The target was a death domain-containing protein from Cyprinidae, possibly one domain of a longer chain. Its binding site lay mostly on helices, with some loop residues, and mixed hydrophobic and charged side chains. The binder was a nanobody. All structures and binding changes were computed, not measured in the laboratory.

Target sequence: MDEIAAKLGSQWKTLADHLEMSEKEIRVIESDSEDVELQAKMLLVAWQDREGPQATMESLVTALNSAGFNNITEGLNEFTVAFVAW

Starting nanobody: QVQLVESGGGLVQTGGSLRLSCAASGRTSSINVMGWFRQAPGKEREFVSSIIWRNGVTFYANSVKGRFTISRDNAKNTVYLQMNSLKAEDTAVYYCAARVSDGLQFVNEKNFDYWGQGTQVTVSS

Modelled complex:
């Protein structure tokens, strides 16, 4: 989660639009912090809460690729899963 | 109602370490987020770190990332702040805070409902 948030940075709203996050949710995230990495992490938390059991690394990678963030997903999915275990 | 009691503050030299604790009591089952804020003399209170109670996801201010670690003990309803590589600029009163409302607010102090009395941390050269 942290690696993705850091790499998204200021582009987190592009992913938010692709994930169909509401304008209200986006404004709440923006009002809570001005730090774009924290905002990106808040987006990922909101997505995880919405999807519940369907919030898998595979589904997140699919969404990132669909939104044009292939640069973020290269080599990421296996490491992120193994990192929780490490 | 929720009561928060901080402990672990003190005097430490630059480069040293200190661990703060915050014990929650009362209606602790209603807590959604716990966090740490700090206020240096003459400055506004600023966000340090927070943790989402249900899943353990953490947030850090850039100024402390890599040096401070927030953690929790669910059985004791206690949150900790491990502070390493301390600098003079970390000198402040550290406040524990808790949020009981639902939502996506994890960082801004205006959204935290309960506050401790604060514990002084002083970093000297």
């Amino acid at each position: 989660m942290d690696e993705i948030a850091a790499k998204l940075g200021s582009q987190w709203k592009t992913l938010a639009d692709h994930l169909e996050m509401s304008e209200k949710e986006i404004r709440v995230i923006e009002s809570d912090s001005e730090d774009v990495e924290l905002q990106a992490k808040m987006l990922l938390v909101a997505w995880q809460d919405r999807e519940g059991p369907q919030a898998t690394m595979e589904s997140l990678v699919t969404a990132l690729n669909s939104a044009g963030f292939n640069n973020i997903t290269e080599g990421l999915n296996e490491f992120t899963v193994a990192f929780v275990a490490w | 109602q929720v009561q928060l009691v901080e402990s672990g503050g003190g005097l430490v030299q630059t480069g040293g370490s200190l661990r703060l604790s915050c014990a929650a009591s009362g209606r602790t089952s209603s807590i959604n987020v716990m966090g740490w804020f700090r206020q240096a003399p003459g400055k506004e209170r600023e966000f340090v770190s927070s943790i989402i109670w249900r899943n353990g996801v953490t947030f850090y201010a850039n100024s402390v990332k890599g040096r401070f670690t927030i953690s929790r003990d669910n059985a004791k309803n206690t949150v900790y702040l491990q502070m390493n590589s301390l600098k003079a600029e970390d000198t402040a009163v550290y406040y524990c805070a808790a949020r009981v409302s639902d939502g996506l607010q994890f960082v801004n102090e205006k959204n935290f409902d309960y506050w401790g009395q604060g514990t002084q941390v002083t970093v000297s050269s």

Residues were numbered sequentially along each chain, not by an antibody scheme. In the starting design, the first baseline, CDR2 lay against the target's L38, K41, M42 and V45, while CDR3 hydrogen-bonded to its S31 and D32. All swaps were in the nanobody, and each variant was compared with the baseline, the best design so far.

## Variant 1

N55→Y + L104→F left predicted binding about the same and was not kept. In CDR2, Y55 hydrogen-bonded to target D49, whereas asparagine had only grazed target Q48. In CDR3, F104 traded target I29 for V45 and D49 while retaining A46. The new contacts brought no net benefit.

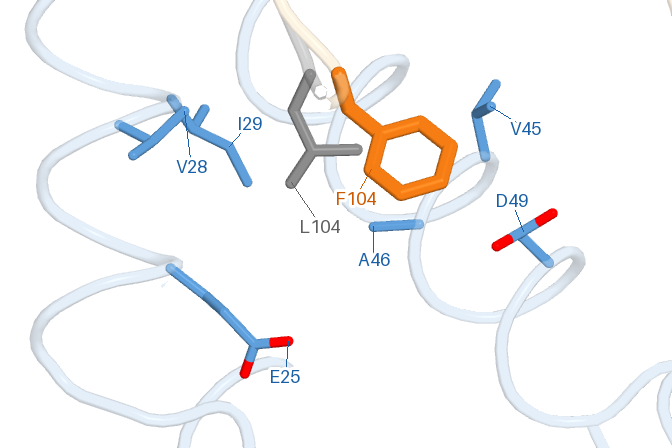
L104→F near target I29, V45, A46 and D49, with the old side chain gray, the new one orange and target residues blue. Dashes in these pictures mark polar contacts in a single prediction; the text counts only contacts that most of the models share.

## Variant 2

T58→K + V107→A also made little predicted difference, and the baseline stood. Both positions kept their backbone hydrogen bonds, 58 to target K41 and 107 to target D32. Alanine gave up valine's packing on target S33, L38 and M42, suggesting that this packing was dispensable.

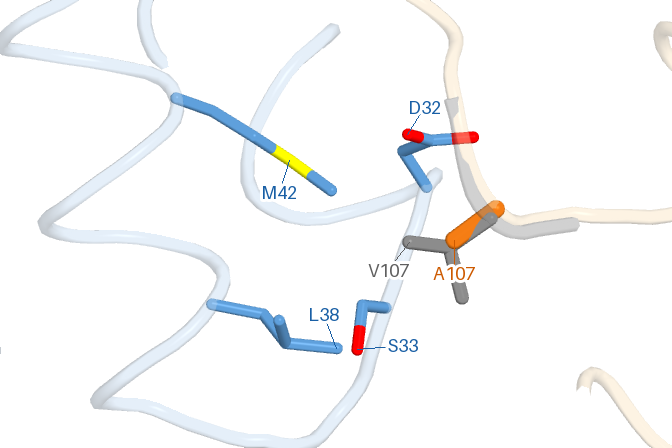
V107→A near target D32, S33, L38 and M42.

## Variant 3

F59→W + L104→Y produced a large predicted loss, with no reliable placement of the nanobody. F59 had rested on target L38, K41 and M42, where tryptophan may have been too bulky. Phenylalanine had been tolerated at 104, which pointed toward W59, although tyrosine's hydroxyl could not be excluded.

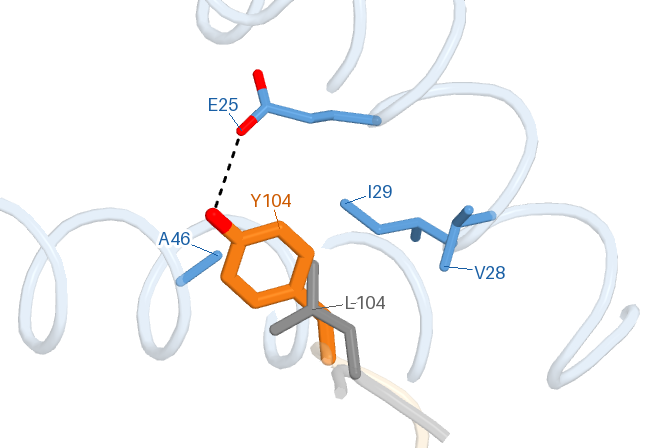
L104→Y near target E25, V28, I29 and A46.

## Variant 4

With F59→N + V107→Y, the predicted loss was again large and the binding mode uncertain. Both original residues had touched target L38 and M42. A small polar amide at 59 probably covered this hydrophobic patch poorly, and tyrosine at 107 may have crowded it.

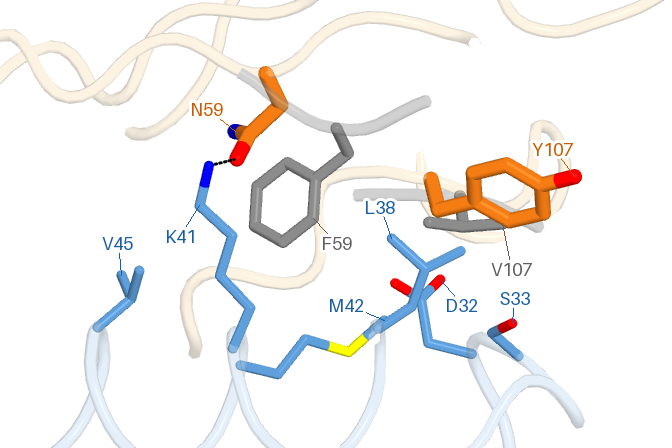
F59→N + V107→Y near target D32, L38, K41 and M42.

## Variant 5

Q105→D + F106→A gave a predicted loss and no dependable model of the complex. Q105 had lain against target V28 and D32, so aspartate may have introduced charge repulsion. Alanine removed the ring that had covered target M42 and V45. Either could have been responsible.

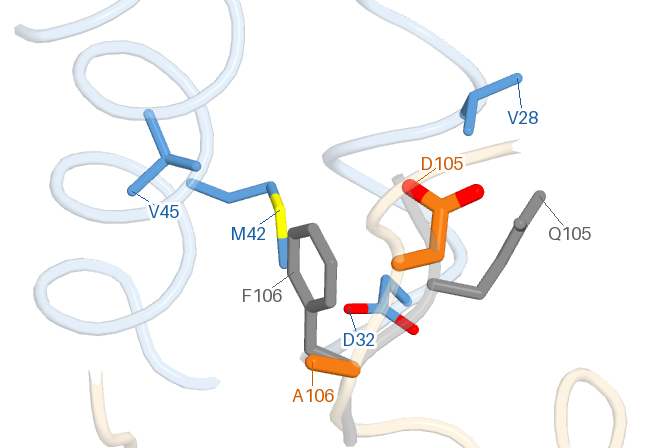
Q105→D + F106→A near target V28, D32, M42 and V45.

## Variant 6

A large predicted loss followed I52→S + F59→H, and the nanobody could not be placed reliably. I52 had contacted target V45, beside the patch beneath F59. Both swaps made CDR2 more polar, which probably suited this largely nonpolar surface poorly.

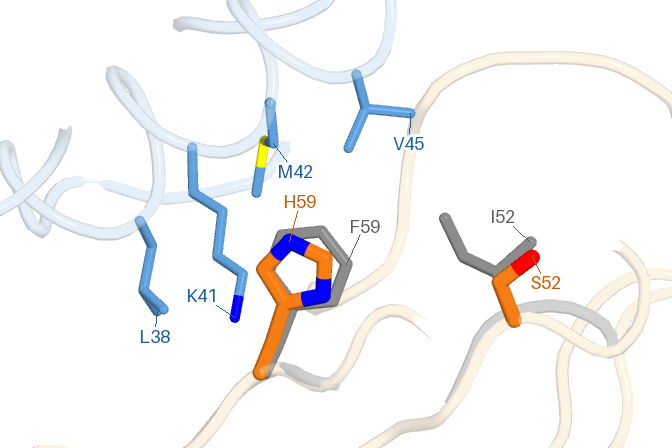
I52→S + F59→H, laid onto the earlier design's pose, near target L38, K41, M42 and V45.

## Variant 7

T58→D + F106→Y yielded a predicted gain and became the baseline. D58 kept the backbone hydrogen bond to target K41 and added a salt bridge with it, despite lying near the like-charged target D2. Y106 reproduced phenylalanine's contacts, and nanobody L104 picked up target E25. The salt bridge was a plausible cause, though neither swap was tested alone.

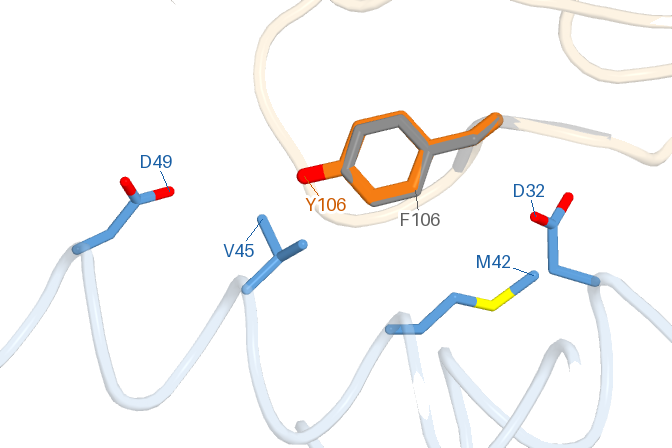
F106→Y near target D32, M42, V45 and D49.

## Variant 8

D102→E + N108→I resulted in a predicted loss. Neither acid at CDR3 position 102 touched the target consistently. I108 stayed against target D32 but lost asparagine's hydrogen bonds to the backbones of target S31 and D32. Nanobody V107 shifted from target S33 and L38 toward D32, and nanobody N111 lost its bond to D32, suggesting a displaced loop.

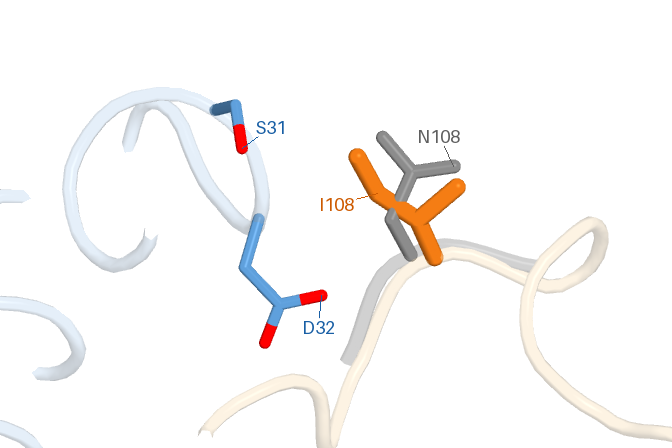
N108→I near target S31 and D32.

## Variant 9

For D58→Y + Q105→K, the outcome was a predicted loss. Tyrosine preserved the backbone bond to target K41 but could not form the salt bridge. K105 retained target V28 and lost D32, making no salt bridge despite its opposite charge. The result was consistent with a useful acid at 58.

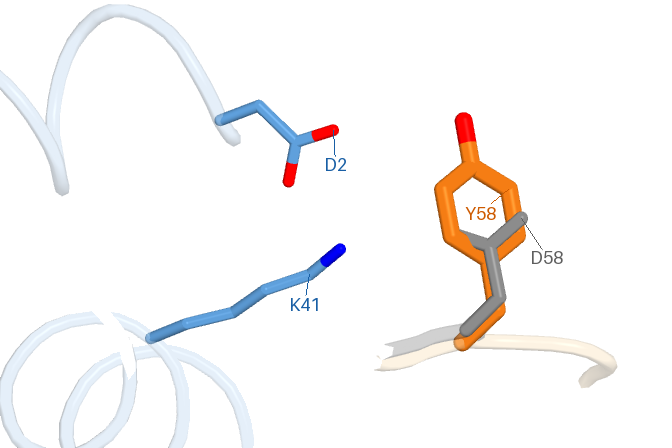
D58→Y near target D2 and K41.

## Variant 10

F59→L + N108→Q brought a predicted loss. Leucine still contacted target L38 and K41 but no longer reached M42. Q108 kept the bond to target S31 but lost the backbone-to-backbone bond with D32. Nanobody V107 also left target L38 and M42, and nanobody N111 released D32. Thinner coverage of the hydrophobic patch may have contributed.

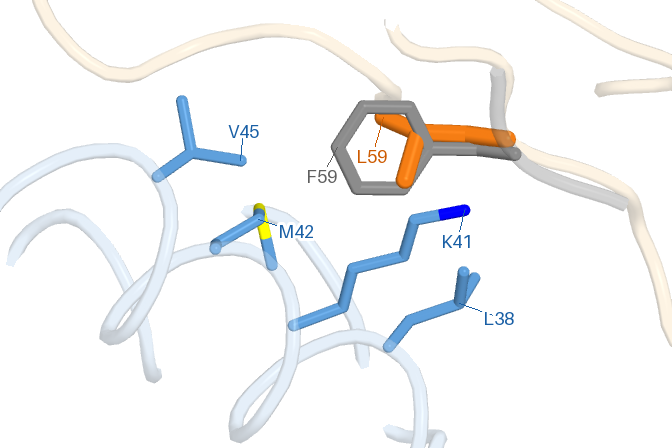
F59→L near target L38, K41, M42 and V45.

## Variant 11

Predicted binding barely moved with R54→M + V107→I, and neither swap was retained. Methionine in CDR2 abandoned arginine's salt bridge with target D49, while I107 kept valine's contacts and added packing on target D32. Either the bridge mattered little or the extra packing offset its removal.

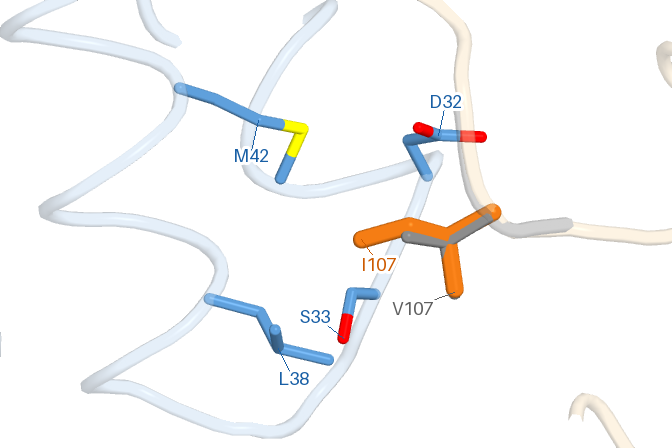
V107→I near target D32, S33, L38 and M42.

## Variant 12

I52→P + N111→L caused a large predicted loss, leaving the binding mode unresolved. Proline replaced a side chain that had touched target V45 and may have distorted CDR2. In CDR3, leucine could not supply asparagine's hydrogen bond to target D32. Their effects could not be separated.

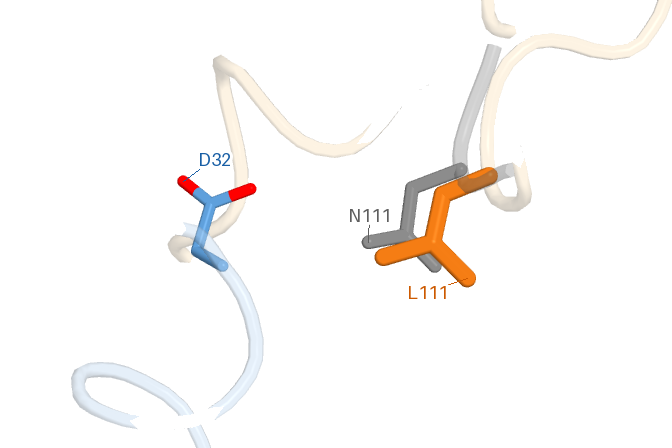
N111→L near target D32.

## Variant 13

I52→L + R54→Y led to a predicted loss. Leucine only brushed target V45, and tyrosine made no lasting contact in place of the salt bridge to target D49. Because that bridge had been lost without net cost in variant 11, isoleucine's shape at 52 may have mattered more.

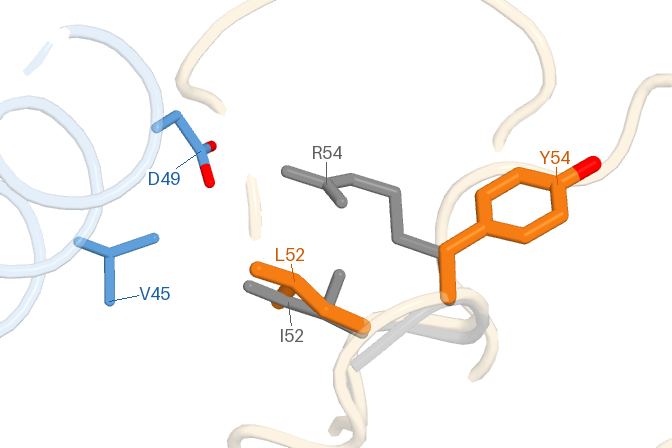
I52→L + R54→Y near target V45 and D49.

## Variant 14

V57→I + N108→R was roughly neutral in the prediction, so the baseline remained. In CDR2, valine had only skimmed target M1, K41 and V45, whereas the longer isoleucine settled against V45. R108 kept the bond to target S31 but lost the backbone-to-backbone bond with D32 and formed no salt bridge. Opposing effects may have cancelled.

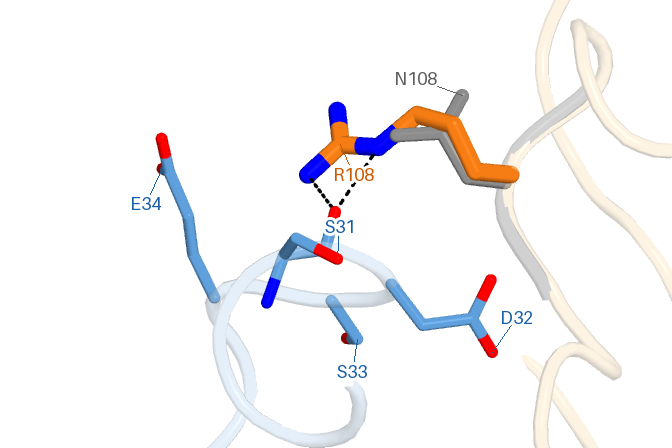
N108→R near target S31, D32, S33 and E34.

## Variant 15

D58→W + V107→R showed a large predicted loss and no trustworthy pose. Tryptophan removed the charge paired with target K41. Arginine put a long, charged side chain where valine had met target L38 and M42, a space that had accepted alanine and isoleucine and probably suited compact nonpolar groups.

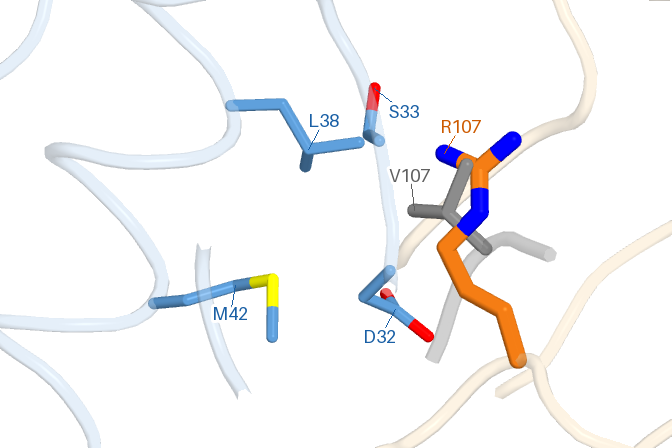
V107→R near target D32, S33, L38 and M42.

## Variant 16

V57→I + L104→A delivered a predicted gain, and both swaps were carried forward. I57 again packed on target V45. Alanine gave up leucine's contacts with target E25, I29 and A46, only grazing V28 and D32. A smaller residue may have let CDR3 settle better, but the contacts did not establish this, and I57 could have contributed.

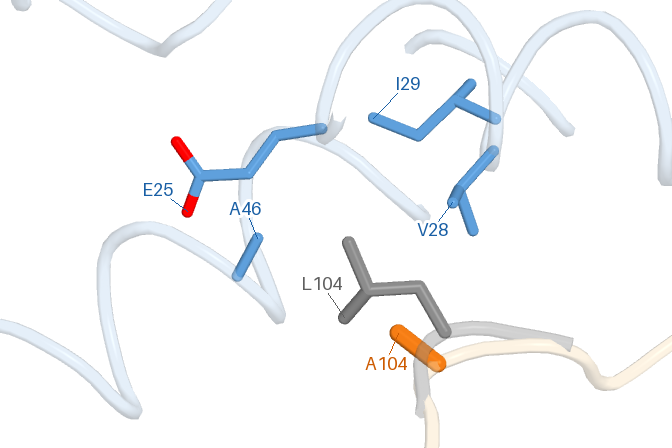
L104→A near target E25, V28, I29 and A46.

## Variant 17

N108→I + N111→V registered a predicted gain and was adopted. I108 lost the bond to target S31 but, unlike in variant 8, preserved the backbone-to-backbone bond with D32. V111 no longer bonded to target D32. Elsewhere, nanobody N62, Y106 and V107 lost contacts with target D35, M42 and S33, respectively. These contacts did not explain the gain, and the contrast with variant 8 suggested that I108 depended on its sequence context.

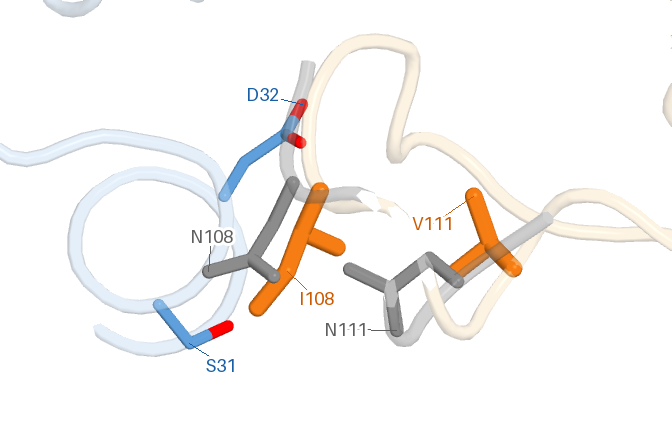
N108→I + N111→V near target S31 and D32.

## Final design

Variant 17 was the best overall, carrying V57→I + T58→D + L104→A + F106→Y + N108→I + N111→V. It showed a large predicted gain over the start, with moderate confidence in the modelled interface.

Final nanobody: QVQLVESGGGLVQTGGSLRLSCAASGRTSSINVMGWFRQAPGKEREFVSSIIWRNGIDFYANSVKGRFTISRDNAKNTVYLQMNSLKAEDTAVYYCAARVSDGAQYVIEKVFDYWGQGTQVTVSS

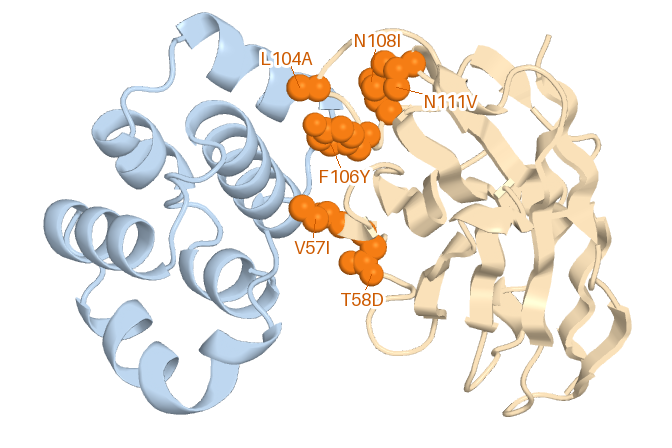
The final complex, with the target pale blue, the nanobody pale orange and side chains that differ from the start as orange spheres.

## What the predictions favored

In CDR2, the predictions favored phenylalanine at 59 over target L38, K41 and M42, an acid at 58 beside target K41, and isoleucine at 52 and 57 near target V45. Every variant that replaced F59 or I52 showed a predicted loss, although each carried a second swap. Salt bridges from nanobody R54 and framework K65 to target D49 and E37 persisted, but the first appeared replaceable and the second was untested.

In CDR3, the backbone of residues 106 to 108 held target D32. The favored side chains were alanine at 104, glutamine at 105, an aromatic ring at 106 and a compact nonpolar group at 107, with I108 favored in combination with V111. The predictions argued against polar or differently sized residues at 59, serine or proline at 52, large aromatics at 58, charge at 105, and tyrosine or arginine at 107.